# Nanobody substitutions against a STAS-like domain-containing protein

The target is a STAS-like domain-containing protein from Cyclobacteriaceae.

Target sequence: MRKDIEKALELEAFVTFDFSGVEFISHSFADECFGKLLLSMKIEELKRKTTFKDANTLVKRTIAFALKERLLQLETA

Starting nanobody, numbered sequentially along the chain: QVQLVETGGGLVQPGGSLKLSCAASGSSFIFLVMGWYRQAPGKQRELVATMSSSGNTLSEDSVKGRFTISRDNAKNTVYLQMNSLKPEDTAVYYCNALLIGDRIEDYWGQGTQVTVSS

Predicted structure:
């Protein structure tokens, strides 16, 4: 999953993540798919190249925290 | 649109305490992922502590046990309680809010100076 996202971001200028019908995601899923992207790219690149479609508030907050968690890890290690 | 305002910085002696406040305004983002960053002179900005909207917290190892992040959802305010301050904690402290809207968005305050010196 994450490697497919990384490949798409390398090949395309813009990637849309569609969460239609998704009520929640686990922290582990959010970290694997989004948090770990920060191991290979800066958050500013991710901000420029991605958008989210039909994500509910819970999904959005889970992704946001996974990103912050990795930012903390990368900036303090 | 979110605006963040930090308060509570100042000059304090080593071993002292300060409590920083960050008030969020402009919209009802009580579900934001809030965090505190700091930037010491000549250094890059670093994340110090973060808190999810559900109350989960993380902090960097150098401040663990000394700094505590907390929030008041009724006031849309996040706090950083800083105890046992050291000269190396001297920095401008910035509040940050991370939000996933249609895109990844983050918002920054203007910063508040914390100086730890005799």

All structures and binding outcomes here are computed predictions, not measurements.

## S52V

With S52V in CDR2, the modelled interface is about as good as before. Serine rests against target F65, whereas valine only grazes F65 and E69, and the binder's S53 loses its hydrogen bond to target R61. The starting design remains the running best.

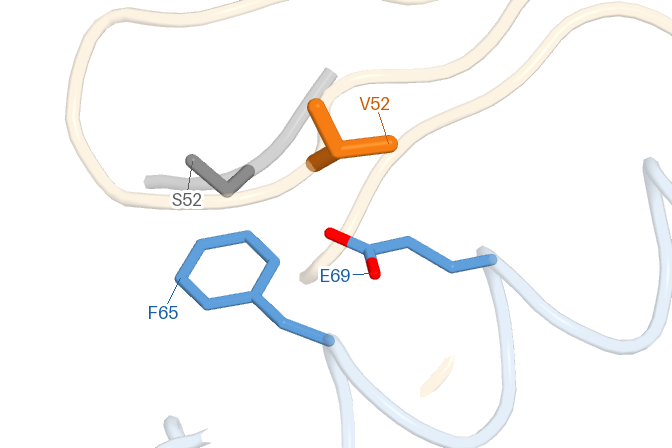
S52V beside target F65 and E69, with the old side chain gray, the new one orange and target residues blue. Throughout, dashed lines are the polar contacts of just the one model drawn; the discussion ignores those that don't recur across predictions.

## L58P/N96L/I104V

This variant is expected to be a much weaker binder and is dropped. No reliable pose emerges, so only the original contacts offer clues. Binder L58 lies against target F65, E69 and L72, N96 hydrogen-bonds to target K68, and I104 nestles among target L46, K47, F52 and L67. Any of the substitutions could be responsible.

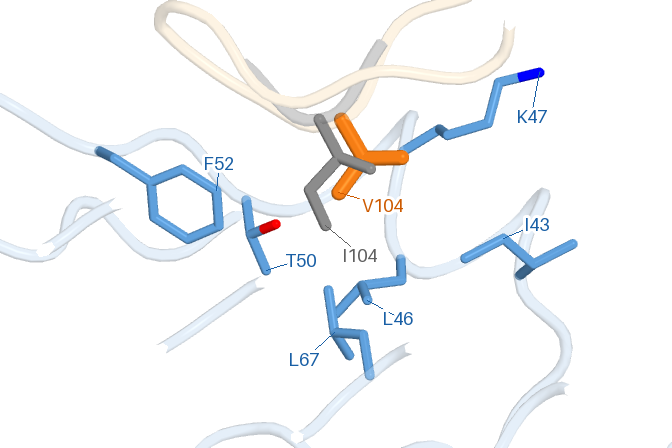
I104V among target I43, L46, K47, T50, F52 and L67.

## N56K/L98F

The modelled interface improves with N56K/L98F, which becomes the running best. In CDR2, lysine lays its long side chain against target F65, which asparagine hardly reached. In CDR3, phenylalanine keeps leucine's contacts with target A64, L67 and K68 while offering a broader face.

Binder L32 also gains contact with target K60, R61 and A64, though a few contacts elsewhere lapse. Fuller packing may explain the gain, but neither substitution can be credited alone.

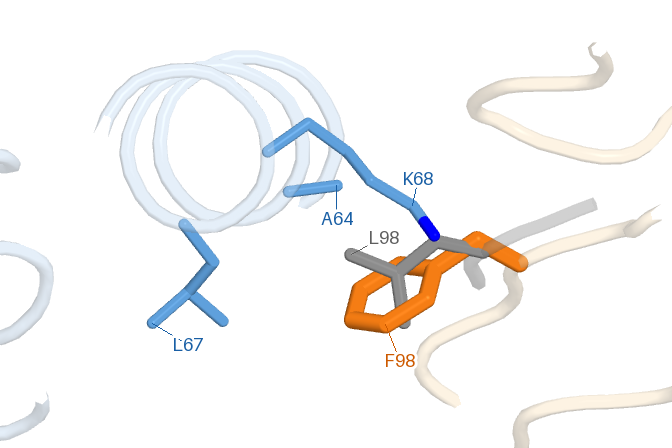
L98F against target A64, L67 and K68.

## K56R/S59Y/D106P

Predicted binding is far weaker for K56R/S59Y/D106P, which yields no dependable pose and is set aside. It alters the lysine on target F65, enlarges a serine that skims target L72, and removes an aspartate near the like-charged target E44. Proline may constrain CDR3 enough to outweigh any relief of repulsion, though the cause is unresolved.

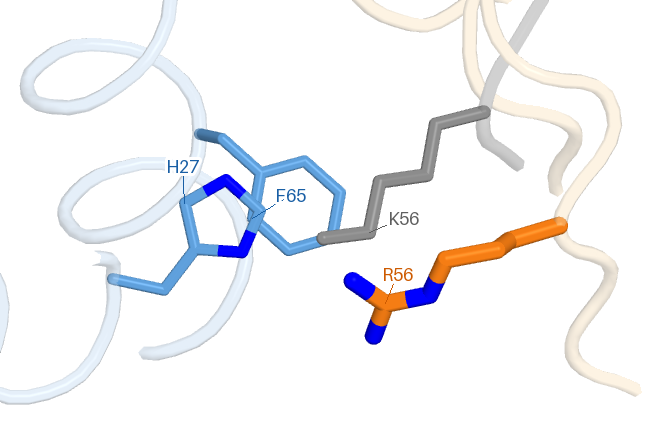
K56R with target H27 and F65.

## S54P/F98L/D106S

Here the modelled interface deteriorates sharply, and the running best stands. Binder position 54 trades target R61 for F65, L98 touches the same residues as F98, and S106 hydrogen-bonds to target K47. However, the pose shifts: binder L32 leaves target K60 and R61, and framework Y37 loses its hydrogen bond to target K68. A new local bond can accompany a poorer overall fit.

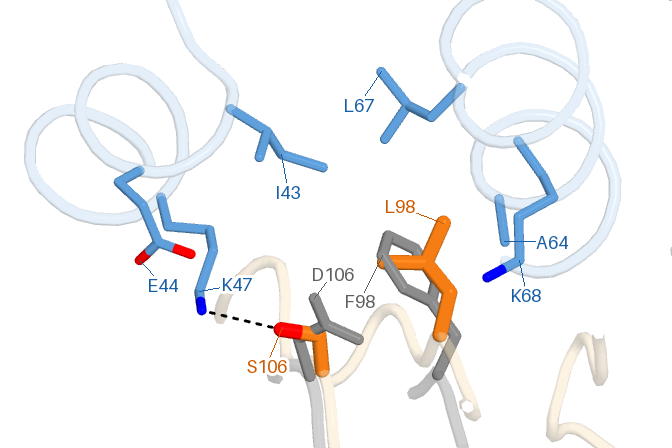
F98L and D106S with target I43, E44, K47, A64, L67 and K68.

## S53R/I100P

S53R/I100P is expected to bind much more weakly and is discarded without a trustworthy pose. Binder S53 hydrogen-bonds to target R61, so arginine could bring like charges together. I100 contacts target F52, K60, I63 and A64, with a backbone hydrogen bond to K60. Proline would shorten that hydrophobic reach and might distort the loop.

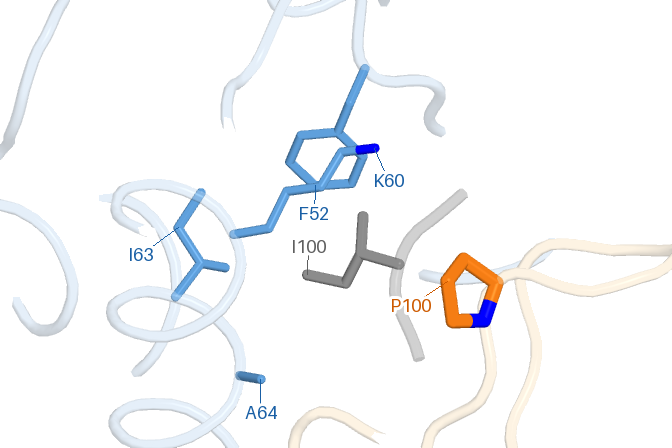
I100P, overlaid on the earlier pose, with target F52, K60, I63 and A64.

## L32E/I100L/G101S

These substitutions give what is expected to be a stronger binder, and all are carried forward. In CDR1, E32 keeps only target A64 of leucine's partners, though its negative charge may suit nearby K60 and R61. L100 stays against target F52, K60 and I63, while S101 gives up glycine's backbone hydrogen bond to K60.

The contact gains lie elsewhere: binder Y37 now touches and hydrogen-bonds to target E75, and F98 reaches target L71. Other contacts go, including binder L47's backbone bond to E75. The benefit may come from a subtle reseating of the nanobody.

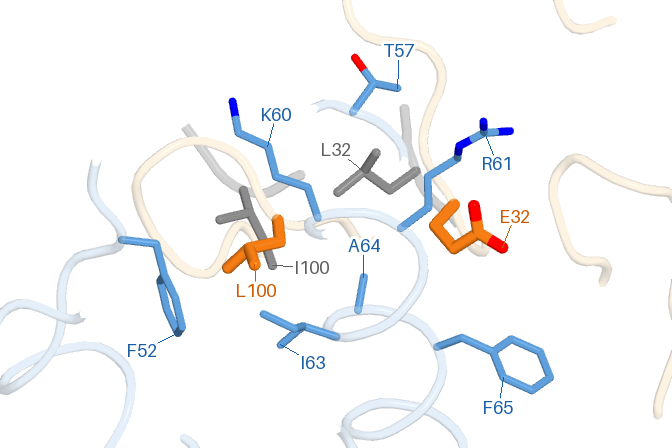
I100L and L32E with target F52, K60, R61, I63, A64 and F65.

## L100G/I104L

The modelled interface deteriorates greatly with L100G/I104L, leaving no convincing pose, and the pair is rejected. Glycine strips away the side chain covering target F52, K60 and I63. Leucine moves the branch point of a side chain fitted against target I43, L46, K47 and L67. Either could loosen CDR3's hydrophobic grip.

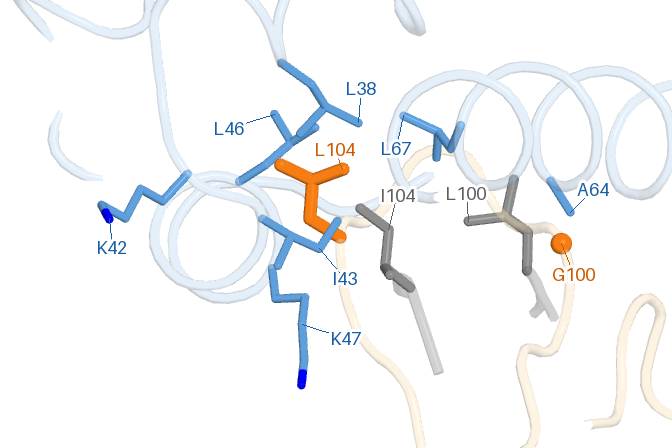
I104L and L100G, overlaid on the earlier pose, with target I43, L46, K47, A64 and L67.

## V33F

V33F in CDR1 improves the modelled interface and joins the running best. Valine at this stage contacts only target K68, whereas phenylalanine also reaches F65. The gain belongs to this one substitution, probably because the ring spans the gap between an aromatic neighbour and lysine's hydrocarbon stem.

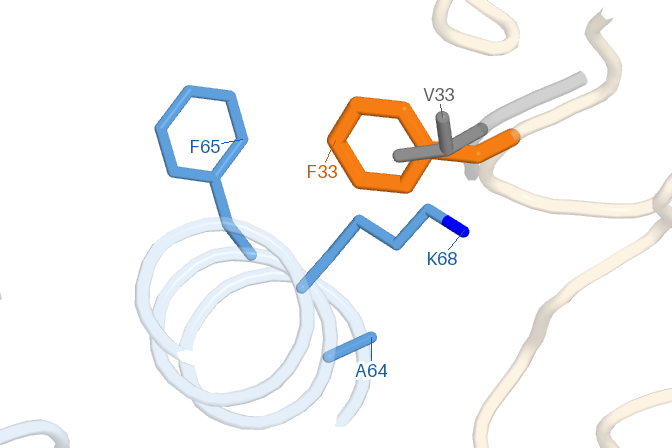
V33F next to target A64, F65 and K68.

## F33P/I104F/D106W

A much weaker binder is expected from F33P/I104F/D106W, so it is not kept. No pose can be assigned with confidence. Proline removes the ring lying on target F65 and K68, while bulky aromatics replace binder I104 and D106, both in contact with target K47. Lost packing and crowding are both plausible causes.

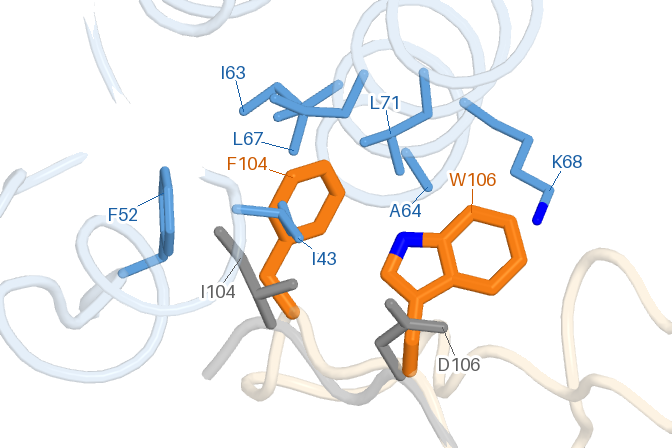
I104F and D106W, overlaid on the earlier pose, with target I43, F52, I63, L67 and L71.

## S53T

S53T leaves the modelled interface essentially level, and the running best keeps serine. Threonine hydrogen-bonds to target R61, which serine now only brushes. An exposed bond may add little because water competes for both partners.

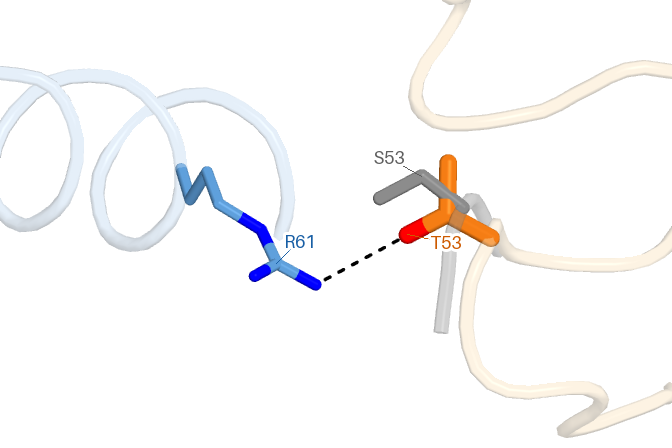
S53T beside target R61.

## F98V

F98V alone makes the modelled interface deteriorate severely and is dropped. Phenylalanine covers target A64, L67, K68 and L71, whereas the valine variant finds no credible pose. Valine is probably too short to fill this stretch of helix, suggesting that size matters here as well as hydrophobicity.

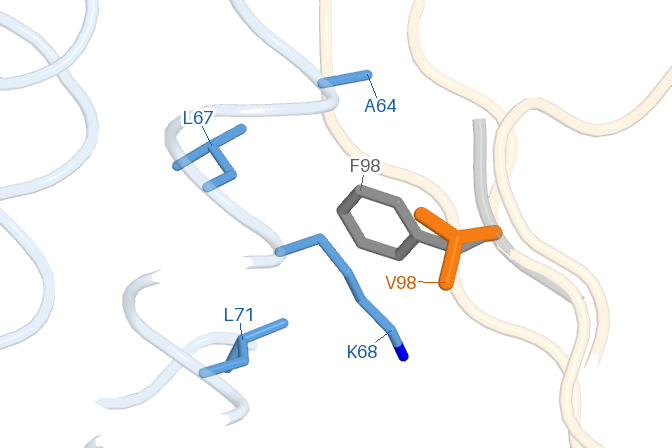
F98V, overlaid on the earlier pose, with target A64, L67, K68 and L71.

## N96I/R103K/D106E

Expected binding falls steeply with N96I/R103K/D106E, and none is retained. Isoleucine cannot reproduce N96's hydrogen bond to target K68, and binder Y37 loses its bond to that lysine too. K103 preserves bonds to the target backbone at K47 and T50 but leaves F14. E106 gains a backbone bond to K47 while sitting near the like-charged target E44. Depriving K68 of polar partners may be costly, though that effect is not isolated.

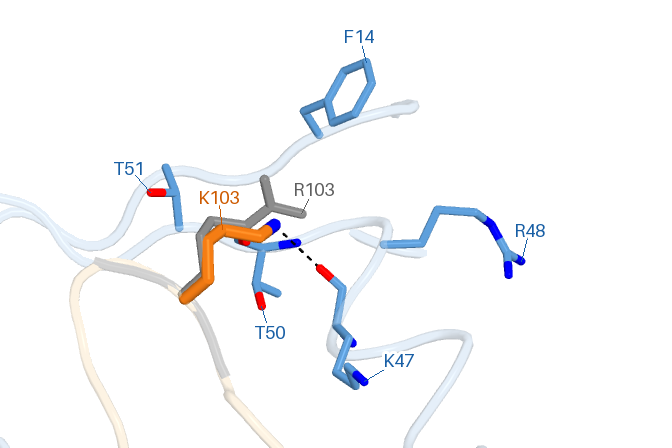
R103K with target F14, K47, R48, T50 and T51.

## I104Y

With I104Y, the modelled interface deteriorates markedly, so isoleucine stays. Tyrosine keeps most of the old neighbours and hydrogen-bonds to target T50, but loses I43. Binder R103 also loses target F14 and its bond to the K47 backbone, and Y37 no longer rests against target E75. The larger ring seems to unsettle the surrounding fit.

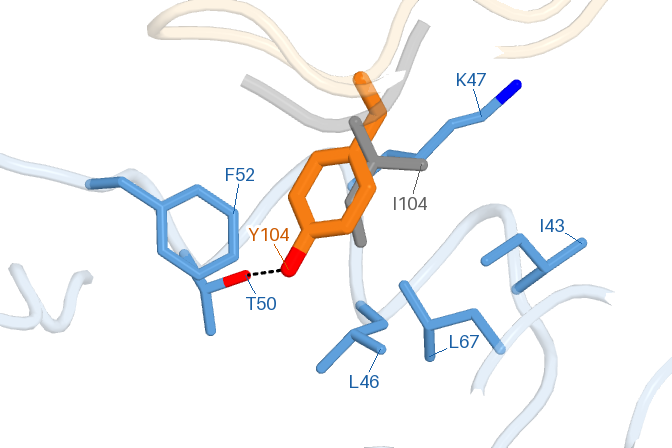
I104Y among target I43, L46, K47, T50, F52 and L67.

## F98P/R103S

This pair is expected to make a far weaker binder and is abandoned with its pose undetermined. Proline removes the ring covering target A64, L67, K68 and L71. Serine probably cannot match arginine's reach to target F14, T51 and the nearby backbone. The damage is consistent with F98V, although R103S may contribute.

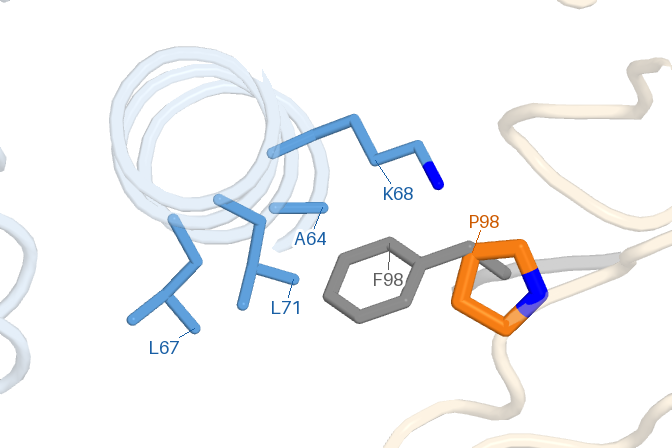
F98P, overlaid on the earlier pose, with target A64, L67, K68 and L71.

## F33V/T50F

F33V/T50F causes a large deterioration in the modelled interface and is not adopted. Binder V33 touches target A64, F65 and K68, while F50 leans on K68 in place of a threonine that grazed target L72. These contacts do not explain the loss. Reversing V33F probably contributes, and a ring at position 50 does not compensate.

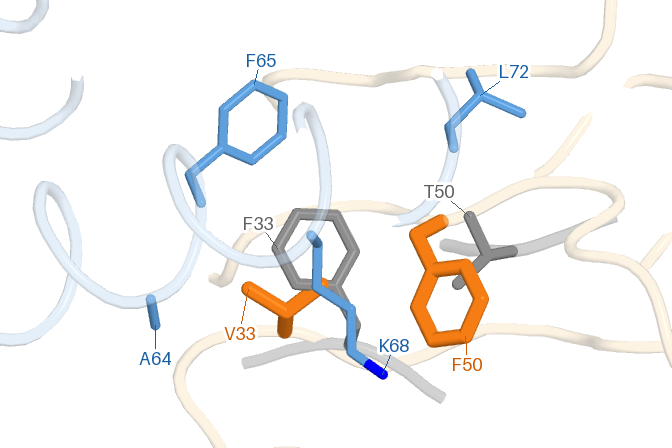
F33V and T50F with target A64, F65, K68 and L72.

## What the predictions favor

The best design overall carries L32E/V33F/N56K/L98F/I100L/G101S. It is expected to be a much stronger binder than the start, with moderate confidence in its modelled interface.

Final sequence: QVQLVETGGGLVQPGGSLKLSCAASGSSFIFEFMGWYRQAPGKQRELVATMSSSGKTLSEDSVKGRFTISRDNAKNTVYLQMNSLKPEDTAVYYCNAFLLSDRIEDYWGQGTQVTVSS

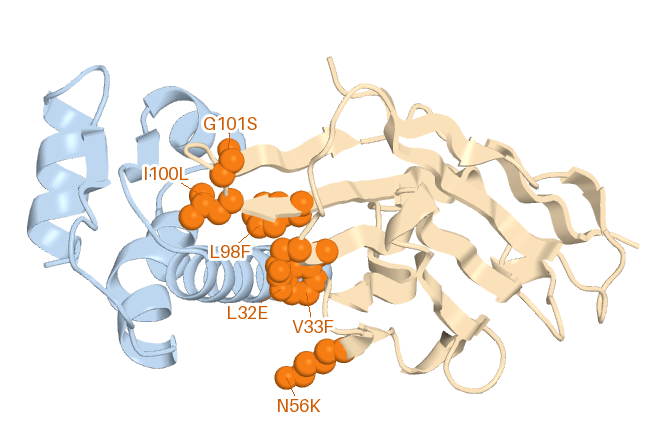
The final complex, with the target pale blue, the binder pale orange and the substituted side chains as orange spheres.

The predictions favor aromatic coverage of the target helix, with binder F33 on F65 and K68, and F98 across A64, L67, K68 and L71. Aliphatic side chains suit the neighbouring surface: leucine at binder position 100 against target F52, K60 and I63, and isoleucine at 104 against I43, L46, K47, F52 and L67. Single substitutions give the clearest support for F33, F98 and I104.

Polar partners surround this packing, though their individual value is less certain. Binder Y37 and N96 hydrogen-bond to target K68, Y37 also bonds to E75, and E32 forms a salt bridge with target R61 in the final model. Binder D102 pairs backbone to backbone with target F52, while R103 reaches the target backbone at K47 and T50.

The conservative substitutions at binder positions 52 and 53 make little difference. The predictions argue against shrinking 98, placing a bulky ring at 104, or trading established packing for an extra hydrogen bond. Every variant that introduces proline also fares badly, although always alongside other substitutions.